# A minibinder against a Fusobacterium antitoxin domain

A lysine near the end of the target's last helix stood out at this site, ringed by acidic side chains from the binder. The target was an antitoxin epsilon/PezA domain-containing protein from Fusobacterium, and the binder was an 83-residue miniprotein.

Target sequence: MDSLYEVSQINEVNREGAAQILAKYRRYKENNNLKDGDNLVLDELENELVILYNSAFHPKTIKEAEKNENQLKLLHKIINKLTERK

Starting binder: MLSLDDLFDAADEIIEEVLEEHGLHNPEIEIKLLLLVGKTYNEIKSEYGDDADEEEIYKQVFKALRKLIAEVIKEAKRRRRRR

Predicted structure:
Amino acid sequence: MDSLYEVSQINEVNREGAAQILAKYRRYKENNNLKDGDNLVLDELENELVILYNSAFHPKTIKEAEKNENQLKLLHKIINKLTERK
Amino acid sequence: MLSLDDLFDAADEIIEEVLEEHGLHNPEIEIKLLLLVGKTYNEIKSEYGDDADEEEIYKQVFKALRKLIAEVIKEAKRRRRRR
């Protein structure tokens, strides 16, 4: 029970966080007229965001949920750096 | 001891400093390197298991980062010649 409940709580936070940064990235892409294929690194970044978002809907071990939590931290930093650059 | 956030911040600082030094200050390259740092951390952590020493993991990540930066610089120089 503890592990299933803990995983569910971590996944819920990860889903919300991933949705927020994915939306922020897509707004950035639209505001800058970026299209799929224009920048392969940014395409990879979006793919990682989508993977993270989708994976947060699946049953996982605590270890796997924590791995997603770490990925969220990384992607959040990257998106902030990209969108808040001067 | 570094937190994971500190690891990513330190990696980003190293990446930016080295890229600036080589005239490759480019957000695309920075983002690619940070994504690779994250993948490398997860791979090393998985290999070492639950009882892994985080300091040793971070050392291996930074060692790998230096190699990744070298490869990115090499590739960027190759692409400049094509343009």

That lysine, target K81, formed salt bridges with binder D12, E16 and E30. Nearby, binder I31, L34 and L35 gathered around target I78. All structures and outcomes here were predicted by models, and none was checked by experiment. Each mutant was made from the baseline, the best binder up to that point.

## The target's N39 loop and K81

The first mutant, E to N at position 28, scored level with the baseline. On binder helix 2, E28 had hydrogen-bonded to target N39 and rested against N39 and V41. The shorter asparagine kept only the hydrogen bond, which suggested that the charge was dispensable. The baseline stayed.

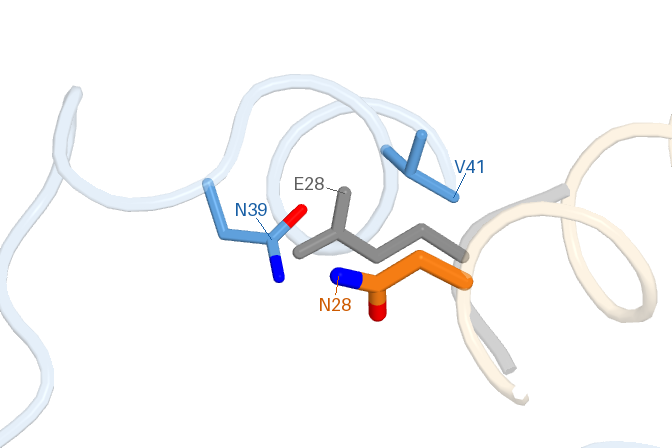
E to N at position 28, with the old side chain in gray, the new one in orange and target N39 and V41 in blue. In every panel, a dashed line is a polar contact in that particular model; some don't hold up in repeat predictions, and the text doesn't count them.

Pairing D to N at position 12 with N to F at position 42 had a strongly negative predicted effect. Binder D12 had bridged to target K81 and binder N42 had leaned on target K67, but the mutant could not be placed reliably. Either the lost charge or the bulky ring could have been responsible.

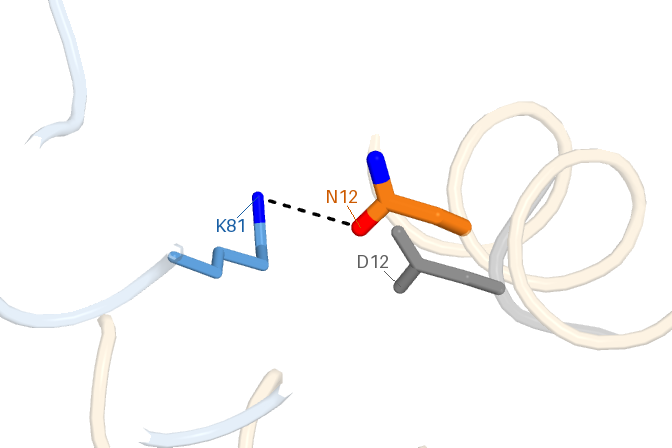
D to N at position 12, beside target K81.

## Along the target helix from K73 to K81

With L to M at position 34, the binder was predicted to bind more tightly. Leucine had touched target I78 alone, whereas methionine also reached L74, so the longer, flexible chain may have fitted this hydrophobic surface better. This mutant became the baseline.

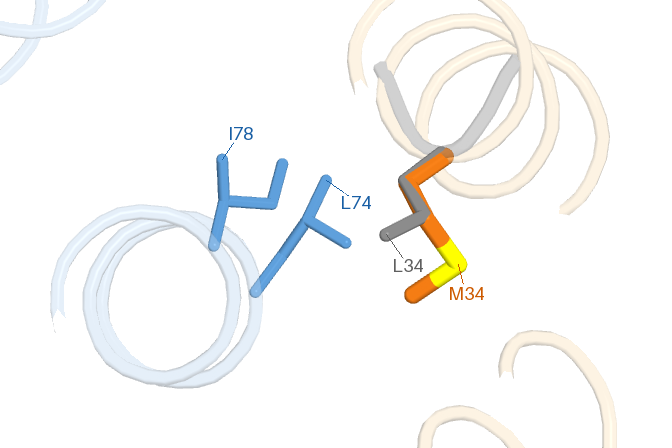
L to M at position 34, with target L74 and I78.

E to D at position 16 made no appreciable difference to the prediction and was not kept. The shorter acid on binder helix 1 still formed the salt bridge to target K81.

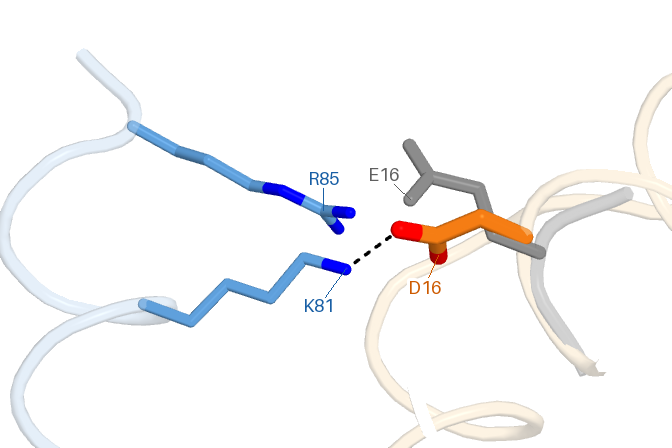
E to D at position 16, near target K81 and R85.

F to Q at position 8 scored far below the baseline. The ring had lain across target K73, L74 and K77, while glutamine reached only L74 and K77. Lysines have long hydrocarbon stems, and a polar amide probably covered these and the leucine less well than an aromatic face.

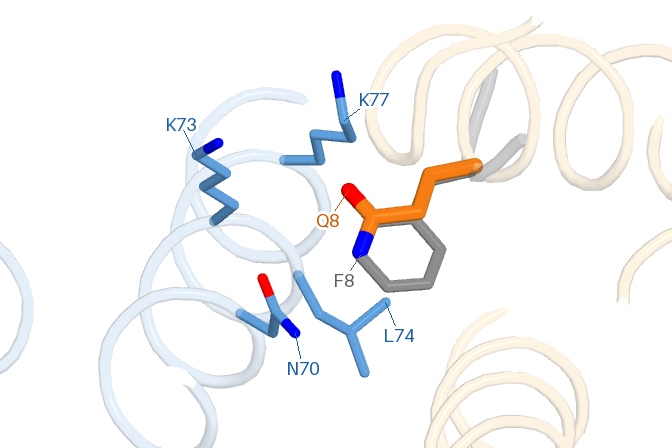
F to Q at position 8, among target N70, K73, L74 and K77.

## The starts of the binder helices

The predicted effect of P to I at position 27 together with E to N at position 28 was positive. Proline had made no lasting contact, but isoleucine settled against target K81 and R85. Binder N28 kept the hydrogen bond to target N39 and touched V41. Since N28 alone had been neutral earlier, I27 was the likelier contributor, although it was never tried separately. Both mutations were carried forward.

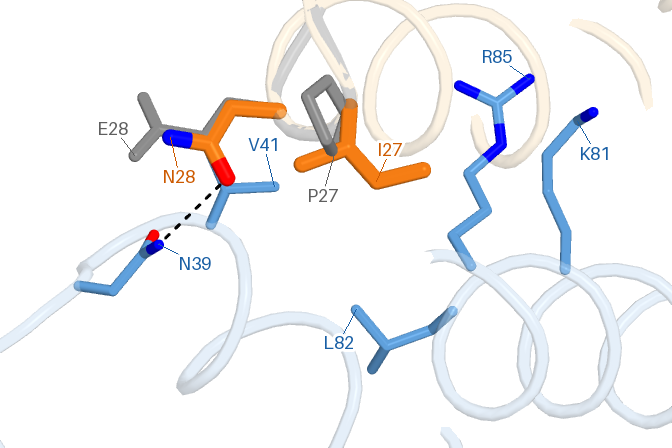
P to I at position 27 and E to N at position 28, with target N39, V41, K81, L82 and R85.

On this baseline, F to Q at position 8 was predicted to bind more weakly. Glutamine again failed to reach target K73, and binder I27 also lost target R85. The ring was thus favored in both backgrounds.

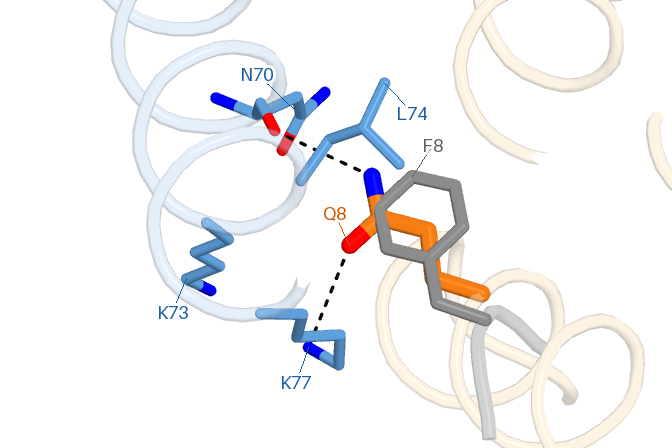
F to Q at position 8, facing target N70, K73, L74 and K77.

## Around target V41, E44 and the neighboring lysine-rich helix

A mutant combining L to I at position 4, K to A at position 32 and N to D at position 42 scored above the baseline and replaced it. Binder I4 still touched target N70, position 32 traded a salt bridge with target E44 for nonpolar contact with V41, and binder D42 only grazed target K67. Elsewhere, binder D5 met target K73 and binder I31 met target L82. The helices may have seated better, but no single mutation could be credited.

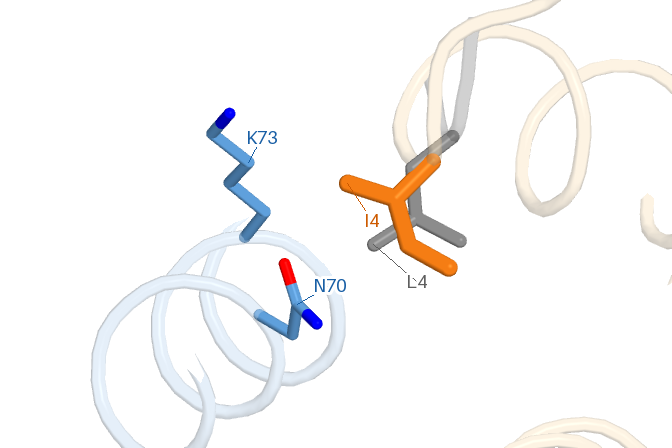
L to I at position 4, beside target N70 and K73.

Together, D to I at position 12, L to R at position 36 and K to R at position 39 had a negative predicted effect. Position 12 gave up its bridge to target K81 and lay against K77, while binder I27 and E30 also lost K81. Position 36 still had no stable partner, and binder R39 preserved the bridges to target E44 and E48. New contacts, from binder F8 to target N70 and binder E30 to target R85, apparently did not compensate.

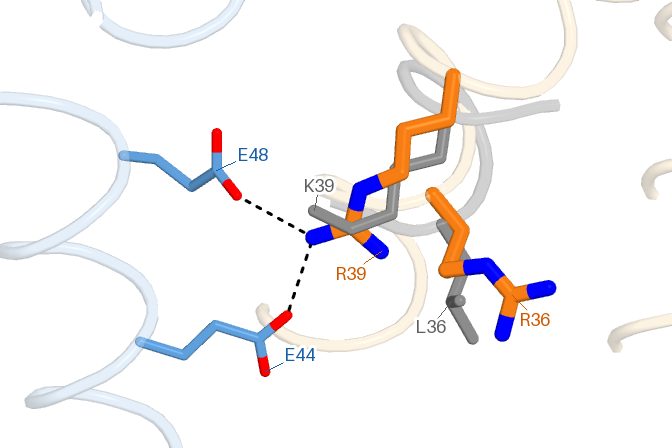
K to R at position 39 and L to R at position 36, with target E44 and E48.

The next mutant carried D to E at position 9, M to V at position 34 and D to E at position 50, and was predicted to bind much more weakly. Binder E9 kept the bridge to target K77, but binder E50 touched target K63 without the former salt bridge. Although binder V34 reached target L74 as well as I78, binder I27 lost target L82 and binder L35 lost target E44. Valine's low helix propensity or the missing bridge may have contributed.

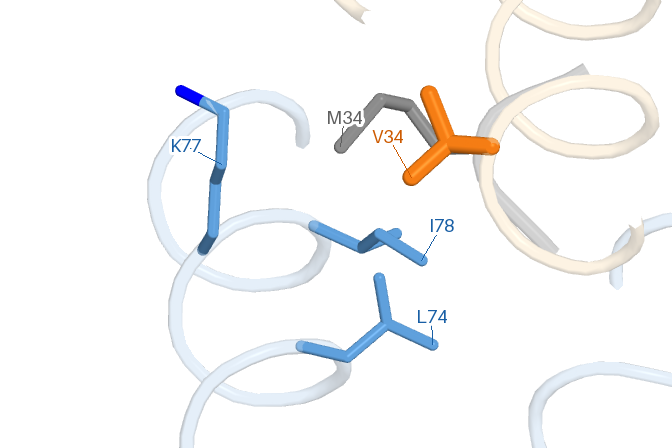
M to V at position 34, near target L74, K77 and I78.

## The acids around target K81

Alone, D to I at position 12 scored far below the baseline. No dependable bound arrangement emerged, plausibly because isoleucine could not pair with the charge of target K81. The contacts did not explain why this mutation had cost less alongside the arginines at positions 36 and 39.

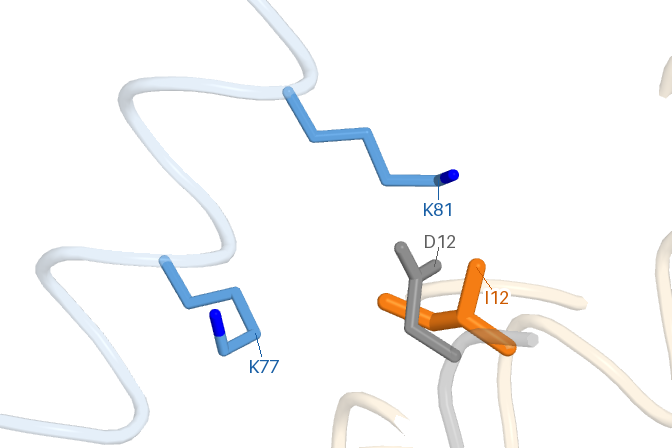
D to I at position 12, overlaid on the earlier design's pose, with target K77 and K81.

For D to L at position 9, E to S at position 30 and I to H at position 31 combined, the predicted effect was strongly negative. The binder's placement became uncertain. These mutations removed acids that had paired with target K77 and K81, and put a polar ring where isoleucine had nestled among target V41, I78 and L82. Any of them could have mattered.

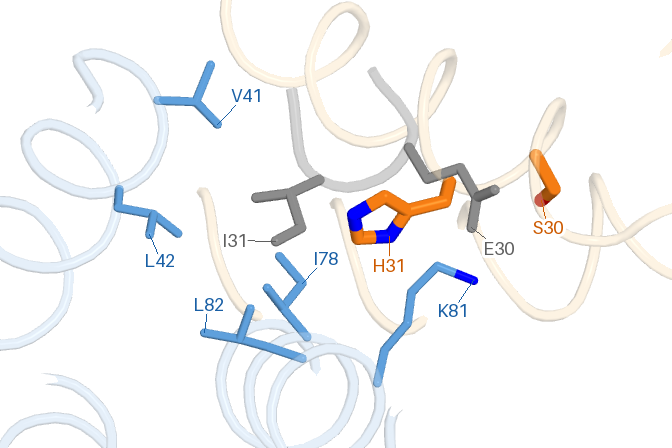
I to H at position 31 and E to S at position 30, overlaid on the earlier design's pose, with target V41, I78, K81 and L82.

E to D at position 16, Y to W at position 48 and R to Q at position 83 together scored about the same as the baseline, which was retained. Aspartate again held the bridge to target K81, and binder positions 48 and 83 had no persistent contact before or after. Binder N28 regained target V41 without evident benefit.

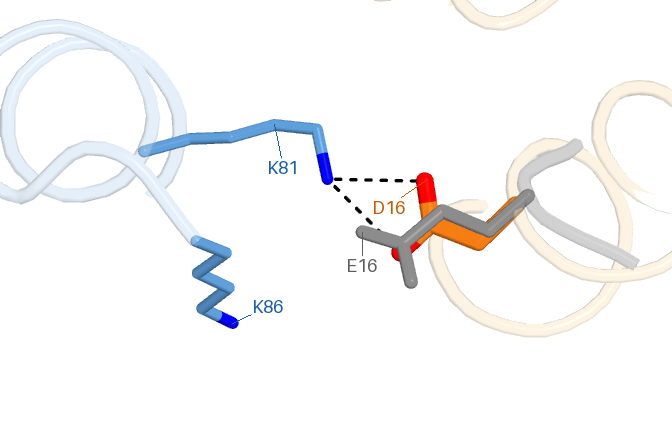
E to D at position 16, with target K81 and K86.

## The face of binder helix 2

With N to R at position 28 and K to R at position 39, the design was predicted to bind more weakly. Binder R28 touched target N39 but lacked the hydrogen bond, and binder R39 lost the bridges to target E44 and E48. These polar losses probably outweighed the added packing of binder D12 against target K81.

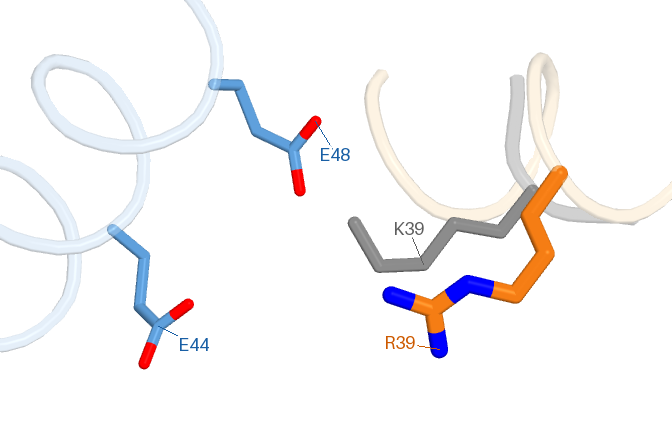
K to R at position 39, shown with target E44 and E48.

The reversion M to L at position 34 had a neutral predicted effect, so methionine stayed. In this baseline methionine touched only target I78. Leucine touched target I78 and K81, and binder D12 gained a bridge to target K77. Methionine's earlier advantage therefore seemed to depend on its surroundings.

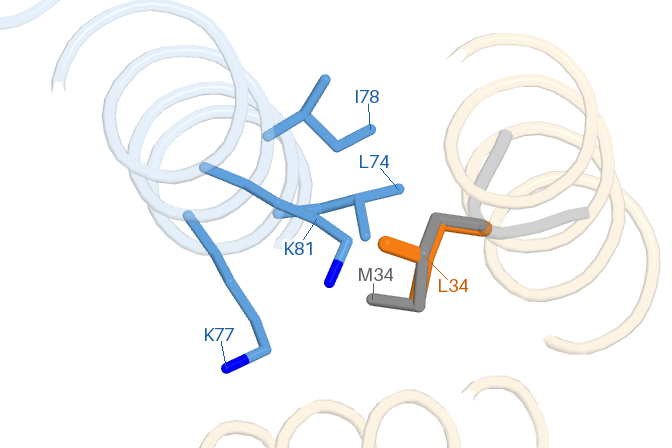
M to L at position 34, among target L74, K77, I78 and K81.

Combining I to W at position 31, A to W at position 32 and L to I at position 35 gave a mutant that scored far below the baseline. The original side chains had covered target V41, E44, L45, I78 and L82, and their replacements yielded no trustworthy complex. Crowding by adjacent tryptophans was a plausible cause, though the change at position 35 could not be excluded.

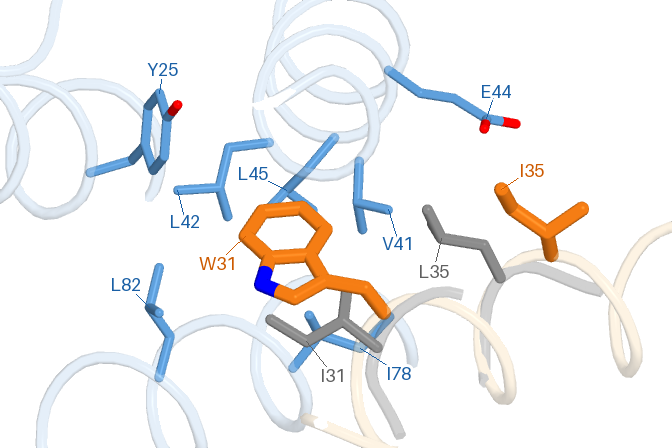
I to W at position 31 and L to I at position 35, overlaid on the earlier design's pose, with target V41, E44, L45, I78 and L82.

Much weaker binding was predicted for D to Y at position 12 with L to I at position 35. The binder found no well-defined position on the target. Removing the acid that faced target K81 fitted the earlier losses at position 12, but isoleucine's branching near the backbone might also have disturbed the fit against target E44, L45 and I78.

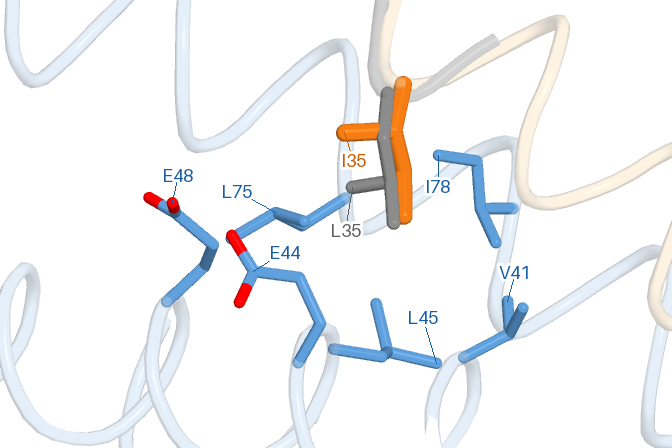
L to I at position 35, with target V41, E44, L45, E48, L75 and I78.

By itself, K to R at position 39 scored on a par with the baseline and was not adopted. Arginine bridged target E44 and E48 as lysine had, although binder I27 lost target L82. The earlier mutants containing R39 had therefore probably suffered from their other mutations, or from the combination.

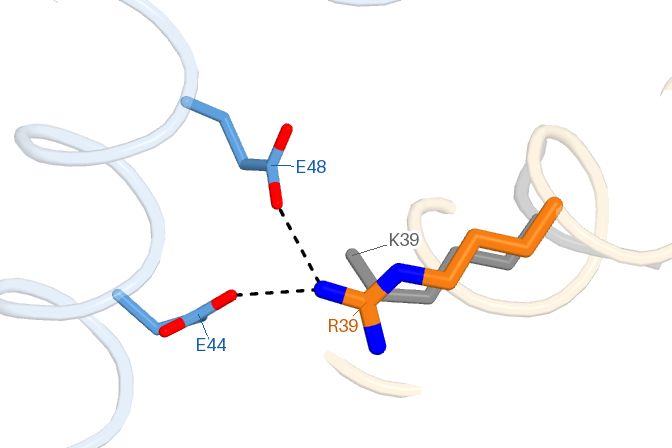
K to R at position 39, opposite target E44 and E48.

## The whole interface

The best design carried L to I at position 4, P to I at position 27, E to N at position 28, K to A at position 32, L to M at position 34 and N to D at position 42. It scored far above the starting binder, and its interface was modelled with confidence.

Final binder: MLSIDDLFDAADEIIEEVLEEHGLHNINIEIALMLLVGKTYDEIKSEYGDDADEEEIYKQVFKALRKLIAEVIKEAKRRRRRR

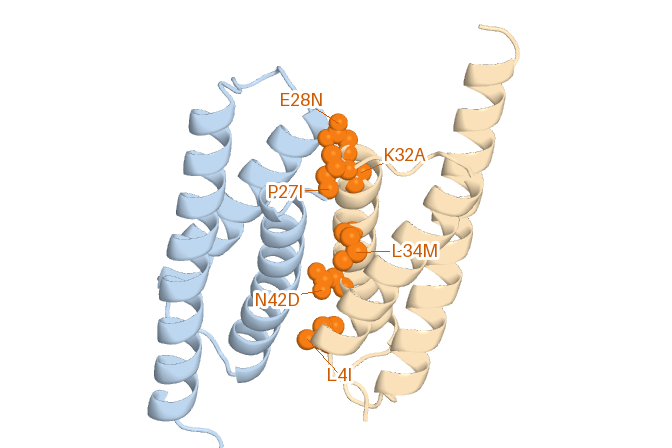
The final complex, with the target in pale blue, the binder in pale orange and the side chains that differ from the start as orange spheres.

The predictions favored a binder with medium-sized hydrophobic side chains on helix 2: I27, I31, M or L at position 34, and L35, with a small A32 alongside, together covering target V41, L45, I78 and L82. On helix 1 they favored an aromatic F8 across target K73, L74 and K77.

Complementary charges surrounded this core. Binder D12, E30 and either acid at position 16 paired with target K81, binder D9 with target K77, and binder D50 with target K63. Either K or R at position 39 suited target E44 and E48, and either E or N at position 28 supplied a hydrogen bond to target N39.

The clearest changes to avoid were removing the acid at position 12 and replacing the ring at position 8 with glutamine. Bulky rings at positions 31 and 32, β-branched residues at 34 and 35, and arginine at 28 were also disfavored, though they were only ever tried alongside other mutations.